Mutating a nanobody against an actinomycete helix-turn-helix domain

The site on this helix-turn-helix domain-containing protein from Actinomycetes posed a mixed chemical problem. Its helices and loops placed greasy side chains beside amides and charges of both signs, so a binder had to cover nonpolar surface without stranding polar groups. All structures and effects on binding described here came from prediction, and none from laboratory measurement.

Target: MVHRVQVRAIDNDERNRLLRIVRRSSGSVVTWRRAQMVLLSAQGMGVPEIAKVTFTSPDRVRDVLHDFNADGFDSLKPKYQAGGHRSSACLSGSRSRRSR

Starting nanobody: QVQLVETGGGLVQAGGSLRLSCVASGGTFRIIATGWFRQAPGKERDFVAGIQTLFDATYYQDSVKGRFTISRDNAKNTVYLQMNSLKPEDTAVYYCKAYYRLLSDPSTLNDVWGRGTLVTVSS

Structure prediction before any mutation:
């Protein structure tokens, strides 16, 4: 069996939430790009094609899809701001979240 | 075959503006994404800006954010790069690249490069 990275099944509520993220013009660019990659995967596009049409590397796309499958919508936000806090649930015994 | 033609390059002083155009033609196709790339002498071709036609998602290299704007006119099969606050380091040959599907073979993602247009920014 060939292993392919793709987003897990998403329901209508999740799809609509992703669409709202992408449609917002004032949101974080990082969050918006990640949401776009997730939506493309949900439509059946493979990692190589997503990387091409989003102008990034296949590794970047794989990381985004893996992180979304593991952590859901929290994975779409930047983990830290330049000059600010830095943390994630995987790195410490306490949880914190960051947006960019 | 699908072809891309860039226009709008030229010589401009630092702080000036230029608008590049990339026109797609040649057959029956659906554009999925179009990007602008640039190549300075002795350097590799680098990504500048891109637009994905699903949701008109835009992507920018950090060095051009806030100065360059990518947009498209679907009716004309044209993608634009508005370049403001130009700097000498923006001097390069600018290429557009399109990712597209043929209506006759919608399962295959194809690509094509334009021939390039020279942008020179003098100090």
């Amino acid at each position: 069996m060939v292993h392919r990275v793709q987003v897990r099944a998403i329901d209508n509520d999740e799809r609509n939430r992703l669409l709202r993220i992408v449609r917002r013009s004032s949101g974080s660019v990082v969050t918006w790009r990640r949401a776009q990659m997730v939506l493309l995967s949900a439509q059946g596009m493979g990692v190589p094609e997503i990387a091409k049409v989003t102008f990034t590397s296949p590794d970047r796309v794989r990381d985004v899809l893996h992180d979304f499958n593991a952590d859901g919508f929290d994975s779409l936000k930047p983990k830290y701001q330049a000059g600010g806090h830095r943390s994630s649930a995987c790195l410490s015994g306490s949880r914190s979240r960051r947006s960019r | 075959q699908v072809q891309l033609v860039e226009t709008g390059g030229g010589l401009v002083q630092a702080g000036g503006s230029l608008r590049l155009s990339c026109v797609a033609s040649g057959g029956t196709f659906r554009i999925i994404a179009t990007g602008w790339f640039r190549q300075a002498p002795g350097k590799e071709r680098d990504f500048v800006a891109g637009i994905q036609t699903l949701f008109d998602a835009t992507y920018y290299q950090d060095s051009v954010k806030g100065r360059f704007t990518i947009s498209r006119d679907n009716a004309k099969n044209t993608v634009y790069l508005q370049m403001n606050s130009l700097k000498p380091e923006d001097t390069a040959v600018y290429y557009c690249k399109a990712y597209y599907r043929l209506l006759s073979d919608p399962s295959t993602l194809n690509d094509v490069w334009g021939r390039g247009t020279l942008v020179t920014v003098s100090s």

Numbering ran sequentially along each chain, without an antibody scheme. Each step mutated the running best, initially the starting nanobody, and was compared with it.

Step 1. With Gly50Pro and Leu54Ala in CDR2, interaction with the target was predicted to be disfavoured. Gly50 had grazed target Phe55, and Leu54 target Gln36, Leu40 and Gln43. The variant could not be placed reliably. Proline restricts the backbone and alanine offers less nonpolar surface, so either might have been responsible.

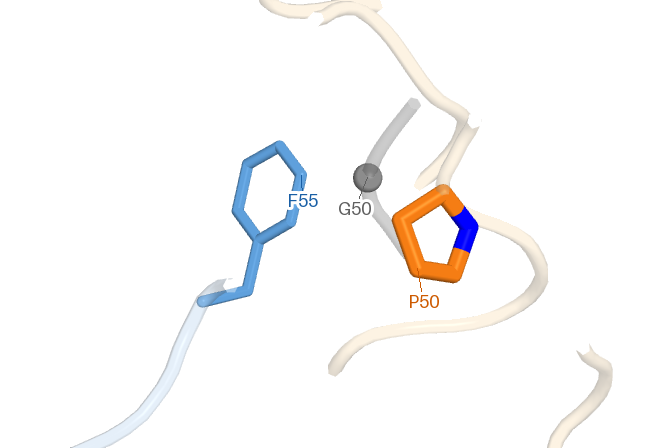
Gly50Pro near target Phe55, with the old side chain gray, the new one orange and target residues blue. Here and below, any dashes link polar atoms that lie close in one sampled model; the discussion ignores those that don't recur across predictions.

Step 2. When Gln52Val, Phe55Ile and Ala57His were made in CDR2, the binder was expected to bind far worse. Binder Phe55 had rested on target Leu19, Val22 and Leu39, and Ala57 on target Trp32. No dependable pose remained; losing the ring or crowding the tryptophan were possible causes.

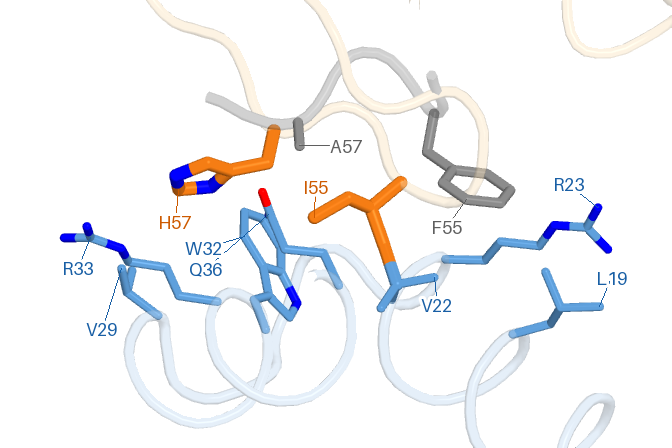
Phe55Ile and Ala57His near target Leu19, Val22 and Trp32.

Step 3. Ile51Phe, Phe55Tyr and Tyr59Arg, all in CDR2, rendered the binder less sticky in the model. The pose shifted. Binder Phe51 made no lasting contact, while Tyr55 lay against target Leu19, Leu39 and Leu40. Binder position 59 left target Arg33, Thr54 and Phe55 to hydrogen-bond with the backbone of target Arg24 and Gly27. Framework Phe47 also lost target Phe55.

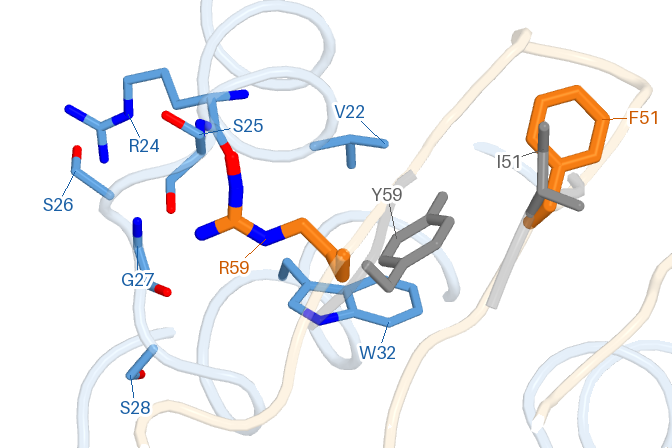
Tyr59Arg and Ile51Phe near target Arg24, Gly27 and Trp32, with the old binder laid onto the new pose.

Step 4. Gln52Ile in CDR2 and Ser107Asn in CDR3 left the binder's predicted binding about as tight as before. Binder Ile52 settled against target Leu40 and Val53, which glutamine had only brushed, while position 107 lost a faint contact with target Glu49. The added nonpolar contact brought no net gain, and neither mutation was kept.

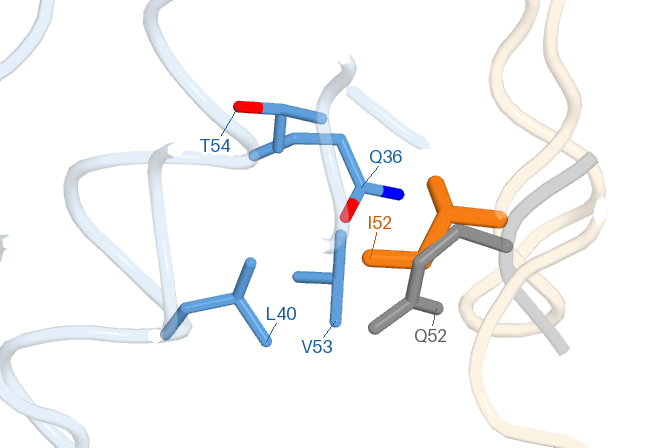
Gln52Ile among target Gln36, Leu40 and Val53.

Step 5. With Gly50Ser and the CDR3 mutation Leu109Trp, the modelled binder gripped the target far worse. Leu109 had leaned on target Glu49 and Lys52, and the variant's position was uncertain. Both mutations added bulk, perhaps more than the interface could accommodate.

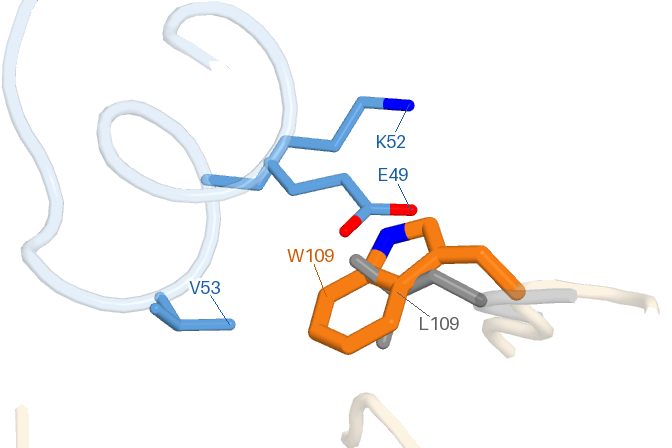
Leu109Trp near target Glu49, Lys52 and Val53, with the variant laid onto the earlier pose.

Step 6. Under Phe55Tyr and Tyr59Arg, the computed interaction was favoured, and this became the running best. Binder Tyr55 covered target Val22, Leu39 and Leu40, its hydroxyl allowing a hydrogen bond to target Gln43. Binder Arg59 touched target Phe55 and hydrogen-bonded to its backbone, despite the like charge of target Arg33 nearby. Only Ile51Phe separated this variant from step 3, implicating it in that setback.

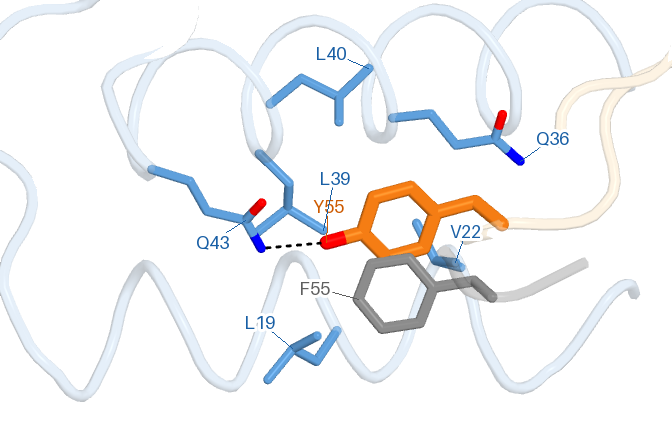
Phe55Tyr among target Val22, Leu39, Leu40 and Gln43.

Step 7. Once Gly50Lys, Ile51Tyr and Tyr99Arg were made, the binder was predicted to bind far worse. Tyr99 in CDR3 had lain against target Lys52 and Val53, while binder positions 50 and 51 skimmed target Phe55. No credible pose emerged. Arginine could have repelled the lysine, though added CDR2 bulk was equally suspect.

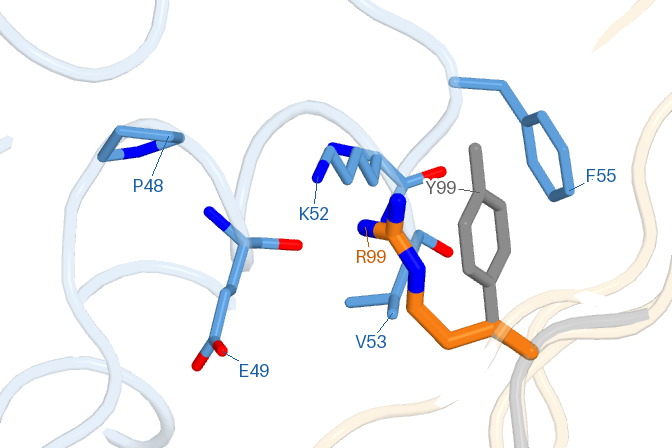
Tyr99Arg near target Lys52, Val53 and Phe55, with the variant laid onto the earlier pose.

Step 8. Gly50Asn and Leu109Phe made the modelled binder much less sticky. Leu109 had contacted target Glu49 and Val53, but the variant found no trustworthy placement. Every replacement of Gly50 had now accompanied a loss, suggesting little room beside target Phe55, although none was tested alone.

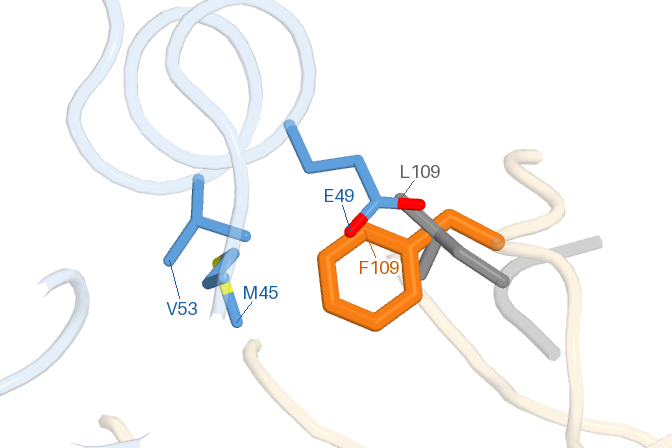
Leu109Phe near target Met45, Glu49 and Val53.

Step 9. Gln52Leu, Leu54Met and Tyr99Arg left the binder predicted to bind far less tightly. Binder Gln52 had touched target Val53, and Leu54 had brushed target Leu40 and Gln43. The new contacts could not be resolved. As in step 7, a positive charge had replaced the ring beside target Lys52, a plausible shared cause.

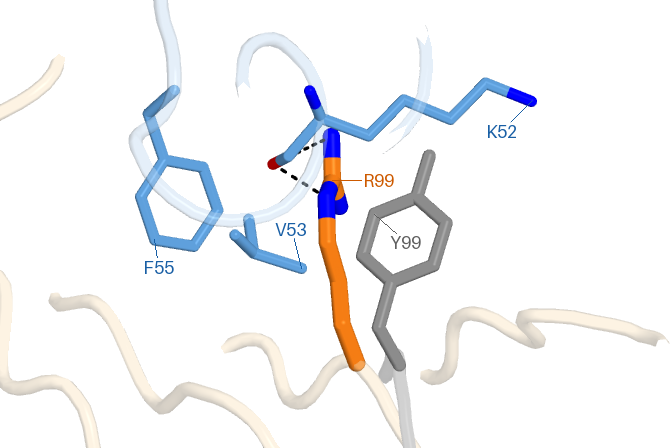
Tyr99Arg beside target Lys52, Val53 and Phe55.

Step 10. With Gln52Lys and Arg59Leu, the binder's computed grip was far worse, and its pose was uncertain. Leucine could not reproduce the arginine side chain's hydrogen bond to the backbone of target Phe55. The binder's new lysine also put a charge where glutamine had met nonpolar target Val53. Either could have mattered.

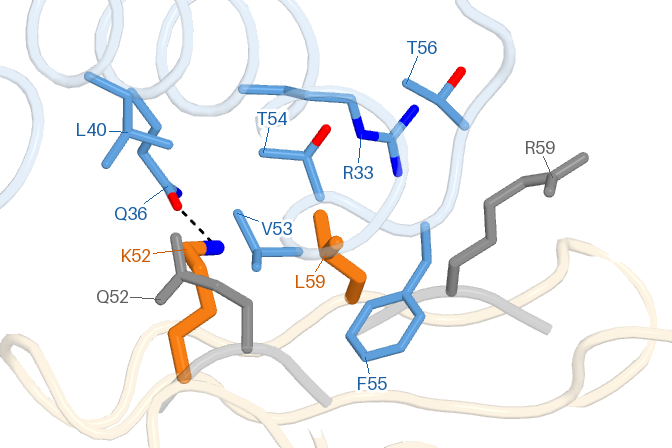
Arg59Leu and Gln52Lys near target Arg33, Gln36, Val53 and Phe55.

Step 11. Under Ala57Gly in CDR2 and Asp111Glu in CDR3, the predicted interaction was favoured, and both were carried forward. Binder Glu111 formed a salt bridge with target Lys52, apparently reaching where the shorter aspartate could not. Gly57 only skimmed target Trp32, against which alanine had pressed. Meanwhile, binder Gln52 traded target Val53 for a hydrogen bond to target Gln36, and Leu54 settled on target Leu40. The credit could not be divided.

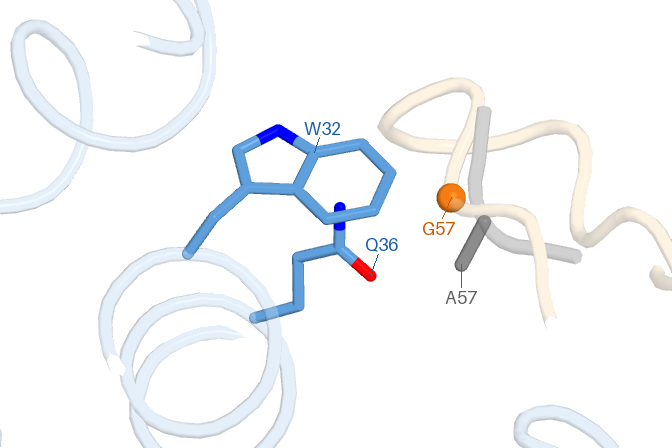
Ala57Gly near target Trp32 and Gln36.

Step 12. When Thr53Asp and Leu54Phe were made in CDR2, the binder was expected to bind worse. Binder position 53 had no steady contact before or after. Phe54 added target Gln36 to the existing Leu40 contact, and binder Gln52 gained a hydrogen bond to the backbone of target Val53. These contacts did not explain the decline.

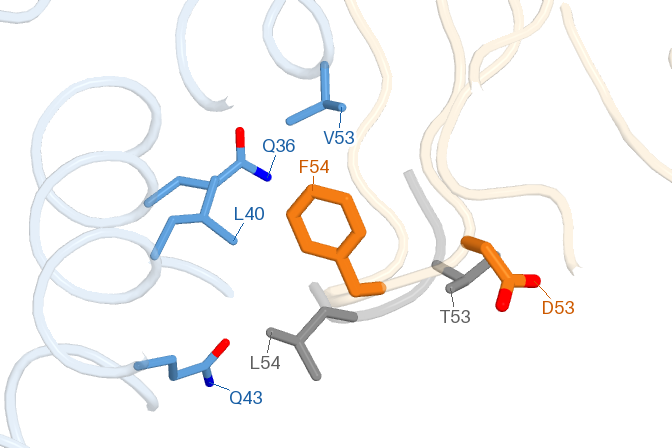
Leu54Phe and Thr53Asp near target Gln36, Leu40, Gln43 and Val53.

Step 13. Ile51Arg and Gln52Thr rendered the binder less sticky in the prediction. Binder Thr52 kept the hydrogen bond to target Gln36 and added one to the backbone of target Val53, while Arg51, like isoleucine, scarcely met target Phe55. The contacts showed no cause, though Ile51 might have been supporting the binder's own fold.

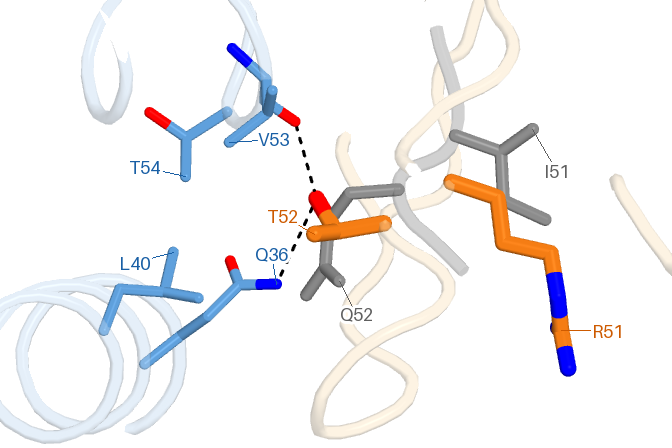
Gln52Thr and Ile51Arg near target Gln36, Leu40 and Val53.

Step 14. Tyr55Pro and Tyr99Lys left the modelled binder holding far less tightly, without a reliable pose. Binder Tyr55 had spanned target Leu19, Val22, Gln36, Leu39 and Leu40, and Tyr99 target Lys52, Val53 and Phe55. Removing both rings probably sacrificed much nonpolar contact, and the added lysine may have repelled target Lys52.

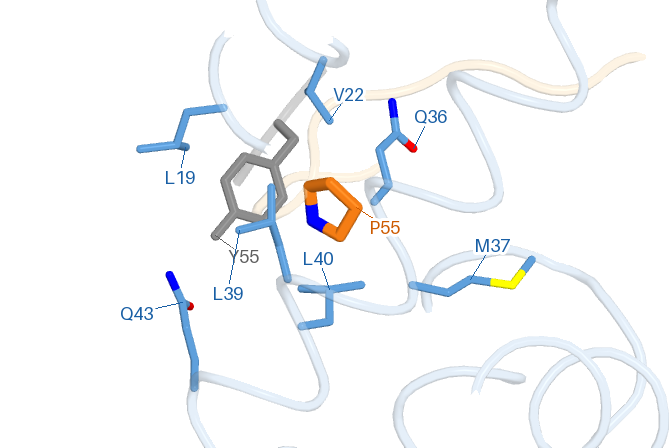
Tyr55Pro near target Leu19, Val22, Leu39 and Gln43, with the variant laid onto the earlier pose.

Step 15. With Gln52Asn, Thr53Asp and Leu54Phe, the binder was predicted to grip better and became the running best. Binder Asn52 hydrogen-bonded to target Gln36 and the backbone of target Val53. Phe54 spread across target Gln36, Leu39, Leu40 and Gln43, its backbone also bonding to Gln36. Binder Tyr55 gave up target Leu39 and Leu40 and gained Arg23, while Asp53 still made no steady contact. Only Gln52Asn distinguished this from step 12, so the shorter amide may have let the phenylalanine seat more fully.

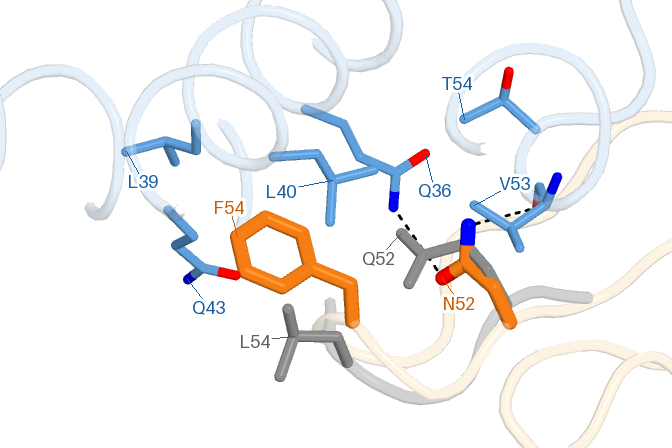
Leu54Phe and Gln52Asn among target Gln36, Leu39, Leu40, Gln43 and Val53.

Step 16. Under Ile32Ala in CDR1 and Phe54Ile, the computed interaction was disfavoured. Binder Ala32 only grazed target Val53, where isoleucine had sat firmly. Ile54 retained just target Leu40 and lost the backbone hydrogen bond to target Gln36. Both smaller side chains covered less surface, the likely cost.

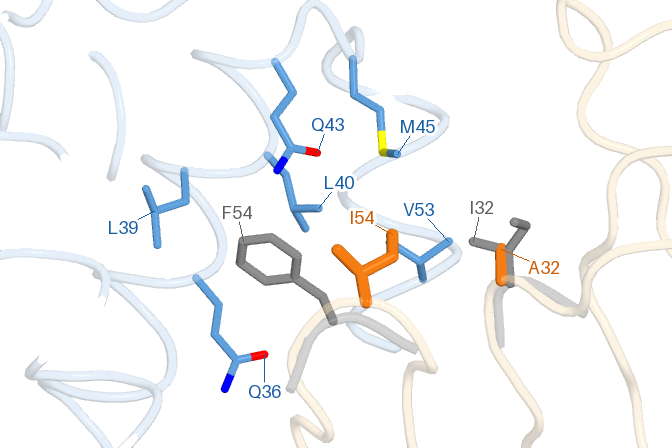
Phe54Ile and Ile32Ala near target Gln36, Leu39, Leu40 and Val53.

Step 17. When Thr34Ile in CDR1, Asp56Trp in CDR2 and Leu109Arg were made, the binder was predicted to bind far worse. Binder positions 34 and 56 remained marginal, near target Phe55 and Trp32 respectively. Arg109 gained a salt bridge with target Glu49, but the pose shifted: binder Ile32 lost target Val53, and Phe54 slid from target Gln36 and Leu39 toward Met45 and Val53. The new ion pair apparently could not offset the rearrangement.

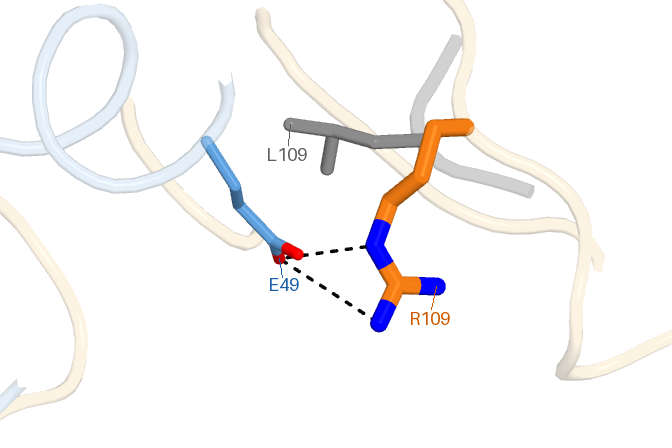
Leu109Arg beside target Glu49, with the old binder laid onto the new pose.

The overall best came from step 15 and carried Gln52Asn, Thr53Asp, Leu54Phe, Phe55Tyr, Ala57Gly, Tyr59Arg and Asp111Glu. It was predicted to bind far better than the start, with a confidently modelled interface.

Final nanobody: QVQLVETGGGLVQAGGSLRLSCVASGGTFRIIATGWFRQAPGKERDFVAGINDFYDGTRYQDSVKGRFTISRDNAKNTVYLQMNSLKPEDTAVYYCKAYYRLLSDPSTLNEVWGRGTLVTVSS

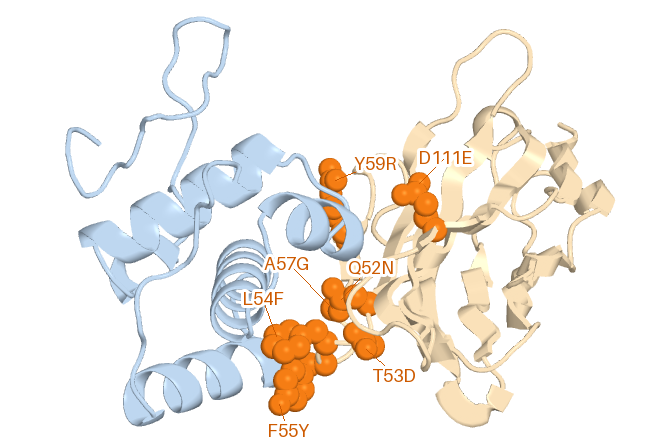
The final complex, with the target pale blue, the binder pale orange and side chains differing from the start as orange spheres.

The predictions favoured aromatic rings at binder positions 54 and 55, covering the target's helical surface from Leu19 and Val22 to Leu39 and Leu40. Beside them, a short amide at 52 suited target Gln36 and the Val53 backbone. Binder Ile32, Ala33, Phe47 and Tyr99 supplied nonpolar cover for target Val53 and Phe55, and Arg59 bonded to the latter's backbone. Binder Arg101 and Glu111 paired with the opposite charges of target Glu49 and Lys52.

The predictions also favoured keeping binder Gly50, Ile51 and Leu109, and a small residue at 57. They argued against positive charge at 99 and against shrinking the side chains at 32, 54 or 55. Most of these preferences rested on combined mutations and so remained inferences.